# Designing a minibinder against a calcineurin-like phosphoesterase domain

The target is a calcineurin-like phosphoesterase domain-containing protein from Cyanobacteria bacterium SID2.

Target sequence: MSLNHDFFVVDNNFDFTNYRDYFSISSDVFLHDDFMRYINDTLNWIPTLTTSSSELRQIKGLNLYGITVIDFNGAGKLYKIIDAWNNLLSESPKKVILTGDWTQEYDGEGNVIGNGYYERLEFDRDDLLKHMNGLKNYSNQIVQNHSGYILHLGI

Starting binder sequence: NDDDDDRFLKRFIRRLKRILRNIKDFFKRAADDDDDREDILEDMILRLKYHIKKLLESNNNPETAEILRQVYPRVPKRLQKLLKRIAKRSN

This is the structural model for those sequences.
Amino acid sequence: MSLNHDFFVVDNNFDFTNYRDYFSISSDVFLHDDFMRYINDTLNWIPTLTTSSSELRQIKGLNLYGITVIDFNGAGKLYKIIDAWNNLLSESPKKVILTGDWTQEYDGEGNVIGNGYYERLEFDRDDLLKHMNGLKNYSNQIVQNHSGYILHLGI
Amino acid sequence: NDDDDDRFLKRFIRRLKRILRNIKDFFKRAADDDDDREDILEDMILRLKYHIKKLLESNNNPETAEILRQVYPRVPKRLQKLLKRIAKRSN
């Protein structure tokens, strides 16, 4: 089992005071946190929204924790960025291997344990592309309908 | 298969430790807070509960309780109570 970001589509009538209800359910469209973090710099180019209690406010990129809302203003760019990654990853072998972040382990008192290392990120290519295609489909729904939202739930 | 499960669990444990560290860092930055701080922490706790529940359902692994014990002293008392309930549901 892995830590996934989940994506949902809701219509314009969605009551944002209820977004926490989505934190405990699994979406059909999800991407592992390792992948989301790997592409995060490109996601920061997307105009998005967030909320915590009442009103939507404008931000950029996808929150690693909590909620991000993607409306018509950001959905087209989300589509294009995910499509570009999809095309790149289509060239990969069936097991996708990427270099993740530098990792250092610490004990309970904060002392360094051992040598650091770069994490090895592994994905099944076809599974990853399937979920990316799902996200593109959600993005396209918002663009074509000129309405609705994608709810992105971080870890 | 046991070796694959161990690598998967260790990676998942490392991810959970990262989340708990981020929660702790939010508490340290209390003086820099805006109106959203408590809401962000609530969101992180709810999401963490979901991820731990999924781990327990798919793995039924007693090491989850050990992970919670290892990082437990670093979390606020409200979160400690929640983590204790999650740990009781593991074997």

All structures and binding outcomes here are predicted by computer, and none has been measured in a laboratory.

## Trial 1

How does the starting binder fare with R to L at position 11, D to F at 39 and D to E at 43?

It ranks far lower than the template, meaning the best design so far, and has no reliable pose. In the template, D39 and D43 on binder helix 2 both form salt bridges with target R20, and D43 also hydrogen-bonds to target Y19. Phenylalanine cannot pair with a charge, and glutamate pushes its charge farther out, so either could disturb this patch. Binder R11 has no steady contact to lose.

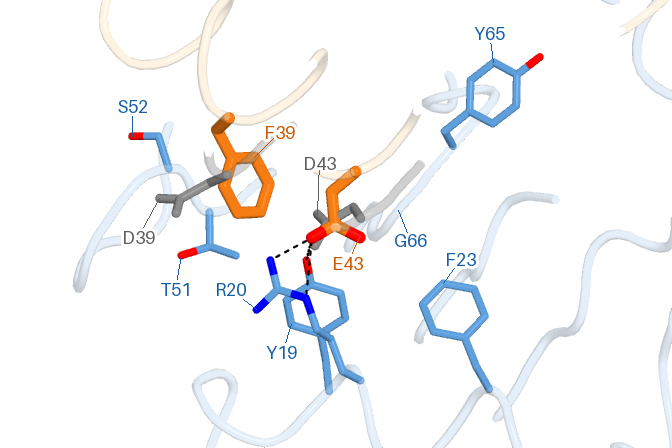
D to E at 43 and D to F at 39 near target Y19, R20 and S52, with old side chains gray, new ones orange and target residues blue. The close-ups each come from a single predicted structure, whose polar contacts are dashed; the text counts only contacts that most of the models share.

## Trial 2

What follows from M to T at position 44, Y to K at 50 and H to E at 51, all on helix 2?

The variant ranks lower and cannot be placed with confidence. In the template, M44 rests on target Y65, Y50 on target S24 and I25, and H51 on target L3 and I155. Shorter or charged replacements probably cover these largely nonpolar surfaces less well.

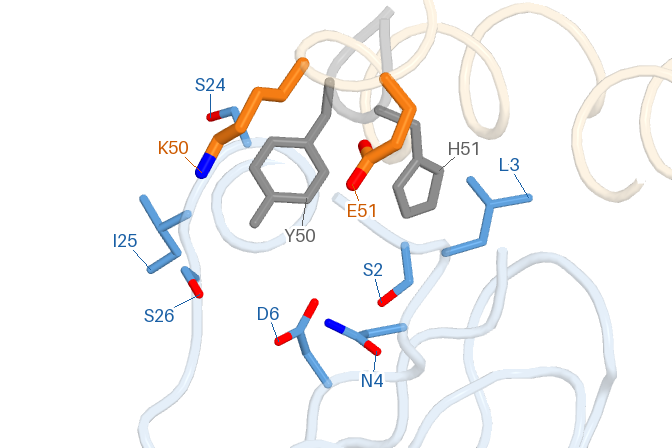
H to E at 51 and Y to K at 50, overlaid on the template's pose, near target L3, S24 and I25.

## Trial 3

Where do R to V at position 47 and R to M at 74 leave the design?

They leave it far lower in the ranking, without a dependable pose. R47, on binder helix 2, hydrogen-bonds to the backbone of target N4, F23, L153 and G154, forms a salt bridge with target D6 and lies against target F23 and I155. Valine has neither the reach nor the polar tip for this. Binder R74 sits in a loop with no lasting target contact, making position 47 the likelier cause.

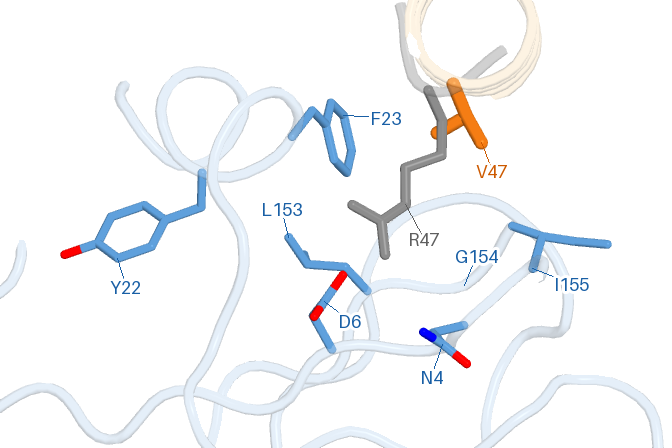
R to V at 47, overlaid on the template's pose, among target N4, D6, F23 and G154.

## Trial 4

What happens with F to L at position 8 and R to K at 47?

This pair ranks far lower, and its placement is uncertain. Lysine keeps the positive charge but lacks arginine's broad, flat guanidinium group, which can donate hydrogen bonds in several directions. Charge alone may therefore be insufficient at 47. Binder F8, which leans on target M1, changes too and could contribute.

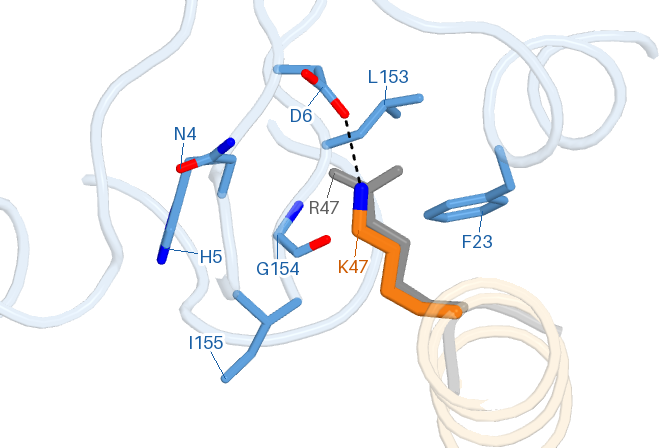
R to K at 47 near target N4, D6, F23 and G154.

## Trial 5

How do R to S at position 47 and H to Y at 51 compare with the template?

The result ranks far lower, with no trustworthy pose. Serine can hydrogen-bond, but it is probably too short to reach the target backbone as R47 does. Tyrosine also needs more room than H51 beside target L3 and I155. The effects cannot be separated.

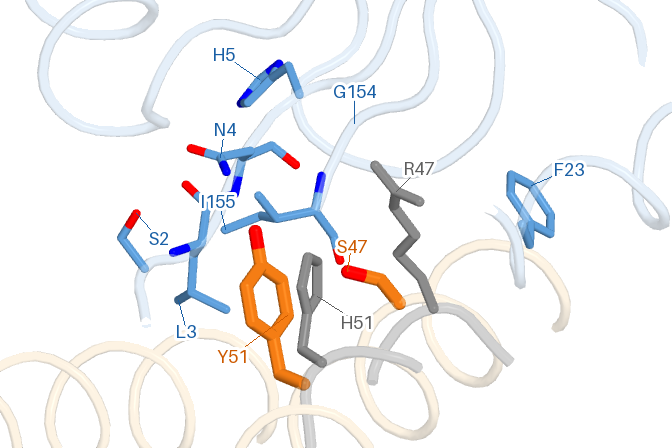
R to S at 47 and H to Y at 51, overlaid on the template's pose, near target L3, N4, F23 and I155.

## Trial 6

What comes of L to Y at position 16 and R to I at 47?

The design ranks far lower and finds no convincing placement. Isoleucine offers a nonpolar surface to target F23 and I155, but nothing to target D6 or the nearby backbone. L16, on binder helix 1, has no steady target contact, though a larger residue there might disturb the binder's own fold.

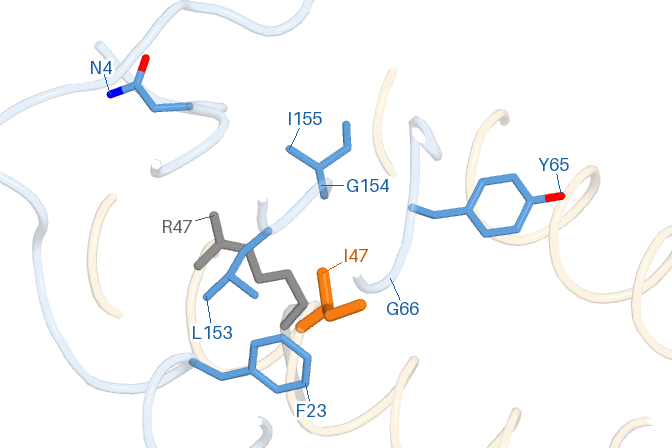
R to I at 47 near target N4, F23, G154 and I155.

## Trial 7

What is the effect of D to F at position 43 and L to N at 55?

The variant ranks far higher and becomes the template. D43 faced target Y19, R20 and F23, whereas F43 nestles among target F23, Y65, G66, I67, L153 and G154. Filling this mostly nonpolar hollow with a ring plausibly outweighs the lost salt bridge to target R20.

In the loop after binder helix 2, L55 only grazed target M1. N55 sits against target M1 and S2 and hydrogen-bonds to the S2 backbone. Either edit may supply the gain, and both are carried forward.

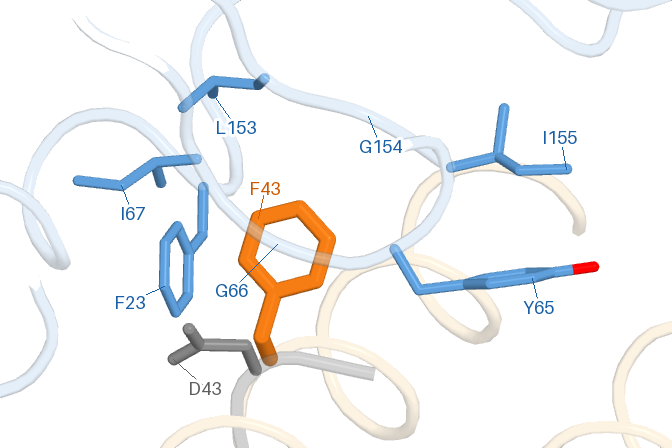
D to F at 43 among target F23, Y65, G66, I67, L153 and G154.

## Trial 8

How does the new template respond to R to K at position 15, R to W at 18 and N to Q at 55?

The edited design ranks lower. On binder helix 1, R15 paired with target D34 and E119. K15 pairs with target D33 and D34 instead, close to the like charge of target R37. W18 lies against target R37 and Y65 but gives up R18's salt bridge to target D33. Q55 still hydrogen-bonds to target S2 but no longer rests on M1. The added aromatic contact apparently does not repay these losses.

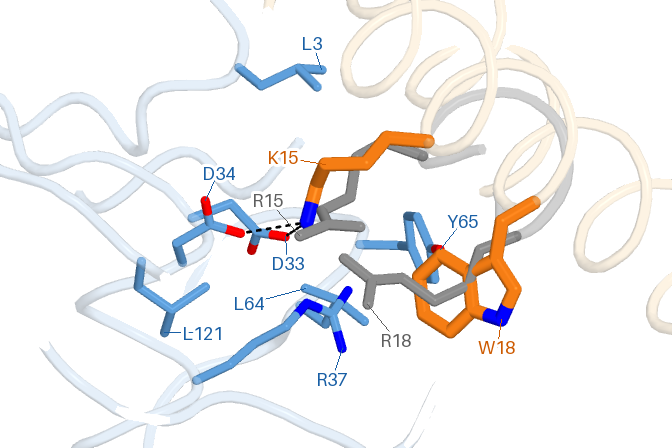
R to K at 15 and R to W at 18 near target L3, D33, D34, R37 and Y65.

## Trial 9

Where does the binder land with R to I at position 15, R to N at 18 and N to F at 22?

It lands far lower in the ranking. I15 makes no steady contact and N18 only brushes target L3, so their salt bridges to target D33, D34 and E119 are gone. F22 still touches target Y65 but loses N22's hydrogen bond to it. This acidic face probably needs long, positive side chains opposite it.

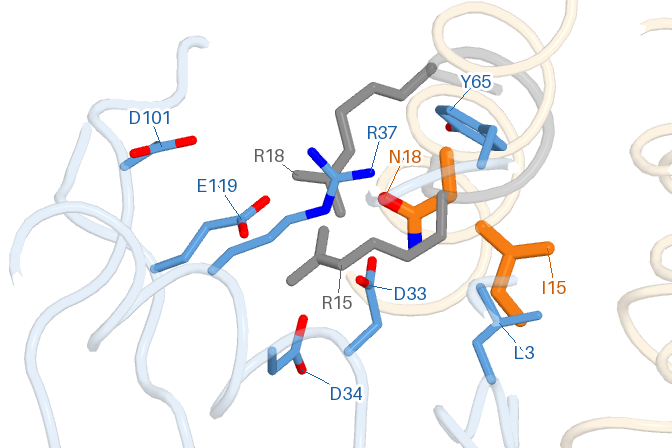
R to N at 18 and R to I at 15 near target L3, D33, D34 and E119.

## Trial 10

What results from R to I at position 11, H to N at 51 and K to Q at 53?

The combination ranks far lower and yields no reliable pose. Binder H51 lay against target L3, N4 and I155, and the smaller asparagine may cover them poorly. Binder R11 only skimmed the target around D34 and E119 to E122, while K53 had no steady contact. Removing both positive charges might also weaken the predicted attraction to this acidic target.

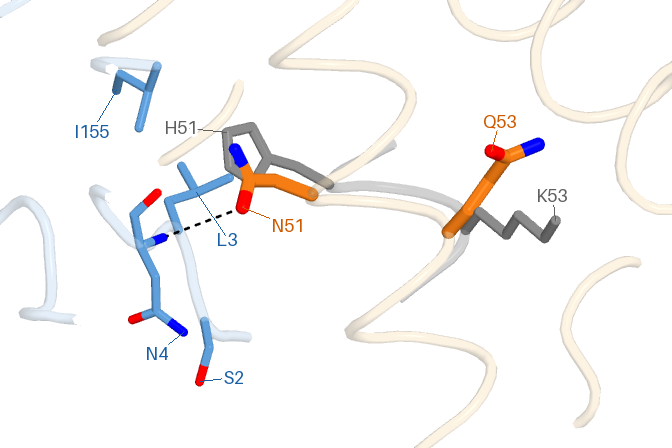
H to N at 51 and K to Q at 53, shown with target S2, L3, N4 and I155.

## Trial 11

How do R to H at position 7, I to R at 19 and F to H at 43 perform together?

They rank far lower. H43 hydrogen-bonds to the backbone of target G66 and G154 but loses F43's packing with target Y65, I67 and L153. R19 gains salt bridges to target D33 and D34, yet brings a charge near target R37, and no longer packs against target Y65 as I19 did. H7 loses a faint contact with target E122. The new polar bonds seem a poor exchange for nonpolar packing.

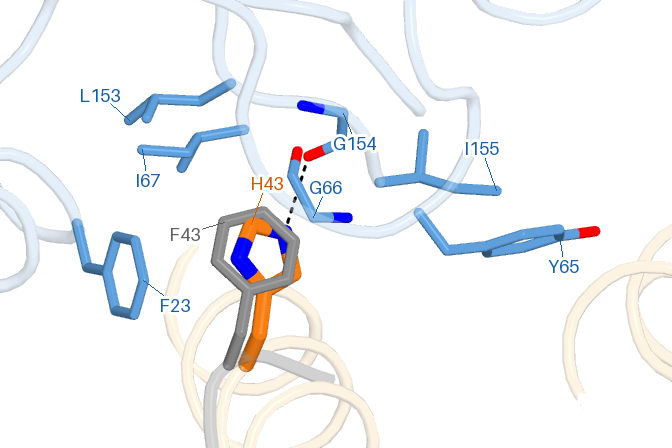
F to H at 43 among target F23, Y65, G66, L153 and G154.

## Trial 12

What do I to K at position 13 and M to V at 44 do?

They rank lower than the template. V44 keeps M44's contact with target Y65 and adds target I155, while binder position 13 has no steady contact before or after. These contacts do not explain the drop. Elsewhere, binder R14 loses target T103 and E119, and binder R15 loses target L3, suggesting that helix 1 shifts.

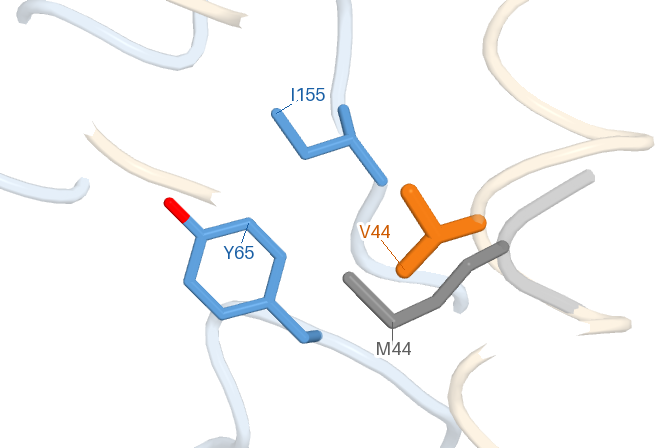
M to V at 44 beside target Y65 and I155.

## Trial 13

What is the outcome of D to A at position 36, D to E at 39 and F to Y at 43?

This variant ranks lower. A36 loses the aspartate's hydrogen bond to target S52 and salt bridge to target R57. E39 trades the salt bridge with target R20 for a hydrogen bond to target Y19. Y43 stays in the hollow and hydrogen-bonds to the backbone of target G66 and G154, but leaves I67 and L153. The lost charge pairs could matter as much as the added hydroxyl.

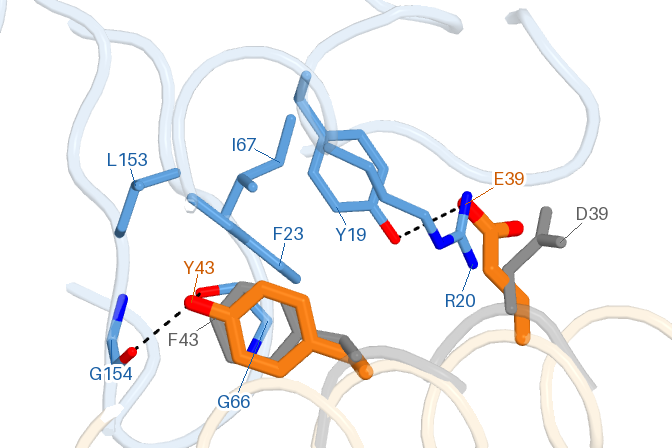
F to Y at 43 and D to E at 39 near target Y19, R20, F23, G66 and G154.

## Trial 14

How does the design fare with N to D at position 22, L to K at 56 and N to E at 60?

It ranks higher, and all three edits pass into the template. D22 touches and hydrogen-bonds to target Y65 just as N22 did, and a charged acceptor may strengthen that predicted bond. Positions 56 and 60, on binder helix 3, have no steady target contact before or after, though K56 and E60 are spaced suitably to stabilize the helix by pairing. Binder R7 also gains a salt bridge to target E122. The contacts do not single out a cause.

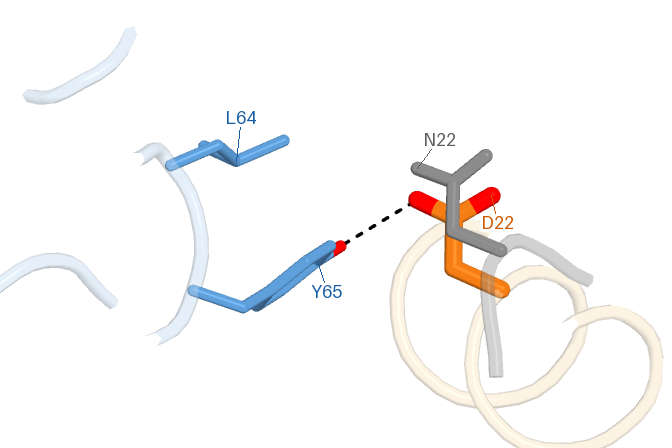
N to D at 22 beside target L64 and Y65.

## Trial 15

What follows from I to T at position 19 and L to A at 68?

The ranking falls far lower. Binder I19 fits against target L3, Y65 and I155, whereas the smaller, more polar T19 only grazes the latter two. This nonpolar patch is probably left underfilled. Position 68, on binder helix 4, has no steady target contact in either design, but shrinking it might loosen the binder's core.

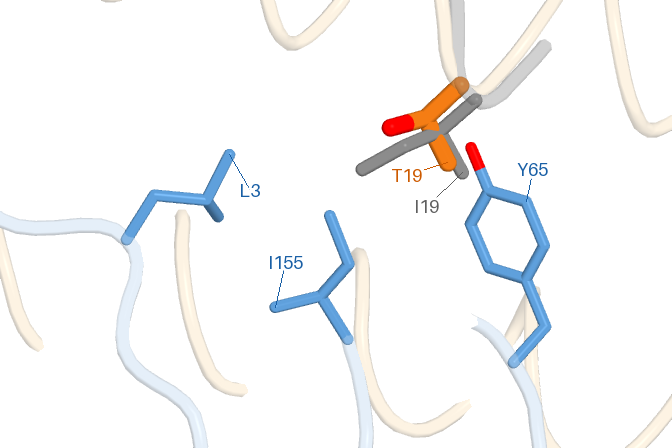
I to T at 19 near target L3, Y65 and I155.

## Trial 16

Where do F to I at position 43 and R to Q at 47 place the binder?

It ranks far lower, and no pose can be trusted. Isoleucine is nonpolar but lacks the ring that spans target F23, Y65 and L153. Glutamine can donate hydrogen bonds, but it is shorter than arginine and cannot form the salt bridge to target D6. Either change could unsettle the interface.

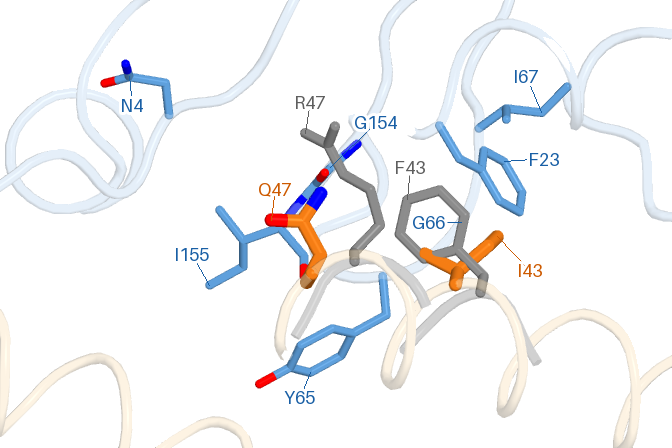
R to Q at 47 and F to I at 43, overlaid on the template's pose, near target N4, F23, Y65 and G154.

## Trial 17

What happens with R to K at position 11, M to V at 44 and N to P at 61?

The variant ranks far lower. Binder R11 hydrogen-bonded to the backbone of target R120, whereas K11 rests on target M1. V44 keeps the contact with target Y65, and binder R47 loses its bond to the target F23 backbone. Loop position 61 has no steady target contact, though proline could constrain the binder's backbone. Valine at 44 also ranked lower in trial 12 and may suit the helix poorly, but it is never tested alone.

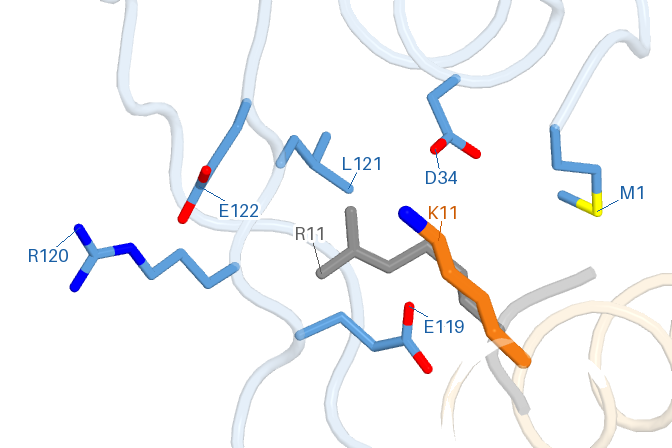
R to K at 11 near target M1, E119 and R120.

## The best design

The template from trial 14 is the best overall. It carries D22, F43, N55, K56 and E60, ranks far higher than the start and has a confidently predicted interface.

Final binder sequence: NDDDDDRFLKRFIRRLKRILRDIKDFFKRAADDDDDREDILEFMILRLKYHIKKNKESNENPETAEILRQVYPRVPKRLQKLLKRIAKRSN

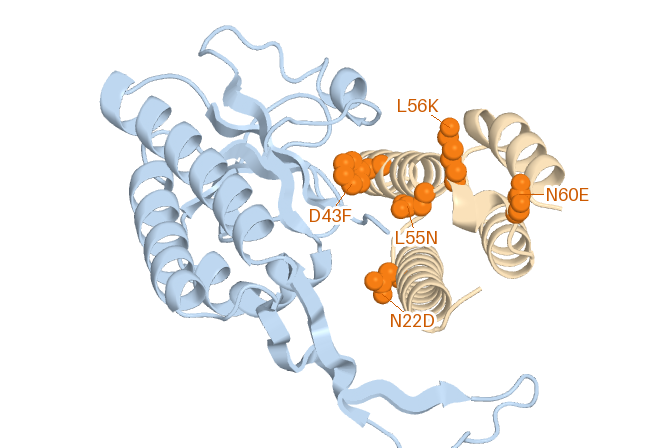
The whole final complex, with the target pale blue, the binder pale orange and side chains that differ from the start as orange spheres.

## What this target wants from a binder

Every trial combines edits, so preferences at single positions are inferences. On binder helix 2, the predictions favor arginine at 47, reaching target D6 and the backbone of target N4, F23 and G154. Every variant replacing it ranks far lower, even with lysine. They also favor phenylalanine at 43, in the hollow lined by target F23, Y65, G66, L153 and G154. Around these, they favor keeping binder M44, Y50 and H51 for packing, acidic D36, D39 and E42 toward target S52 and R20, and N55 by target M1 and S2.

On binder helix 1, the predictions favor arginines at 11, 14, 15 and 18, facing the acidic region around target D33, D34, E105 and E119. Position 19 suits a bulky nonpolar residue such as isoleucine against target L3, Y65 and I155, and position 22 a hydrogen-bonding partner for target Y65.

The predictions argue against shortening these arginines, removing the acids of helix 2 or putting polar side chains at 19 and 43. Extra hydrogen bonds and salt bridges do not bring a higher rank here when they come at the cost of nonpolar packing.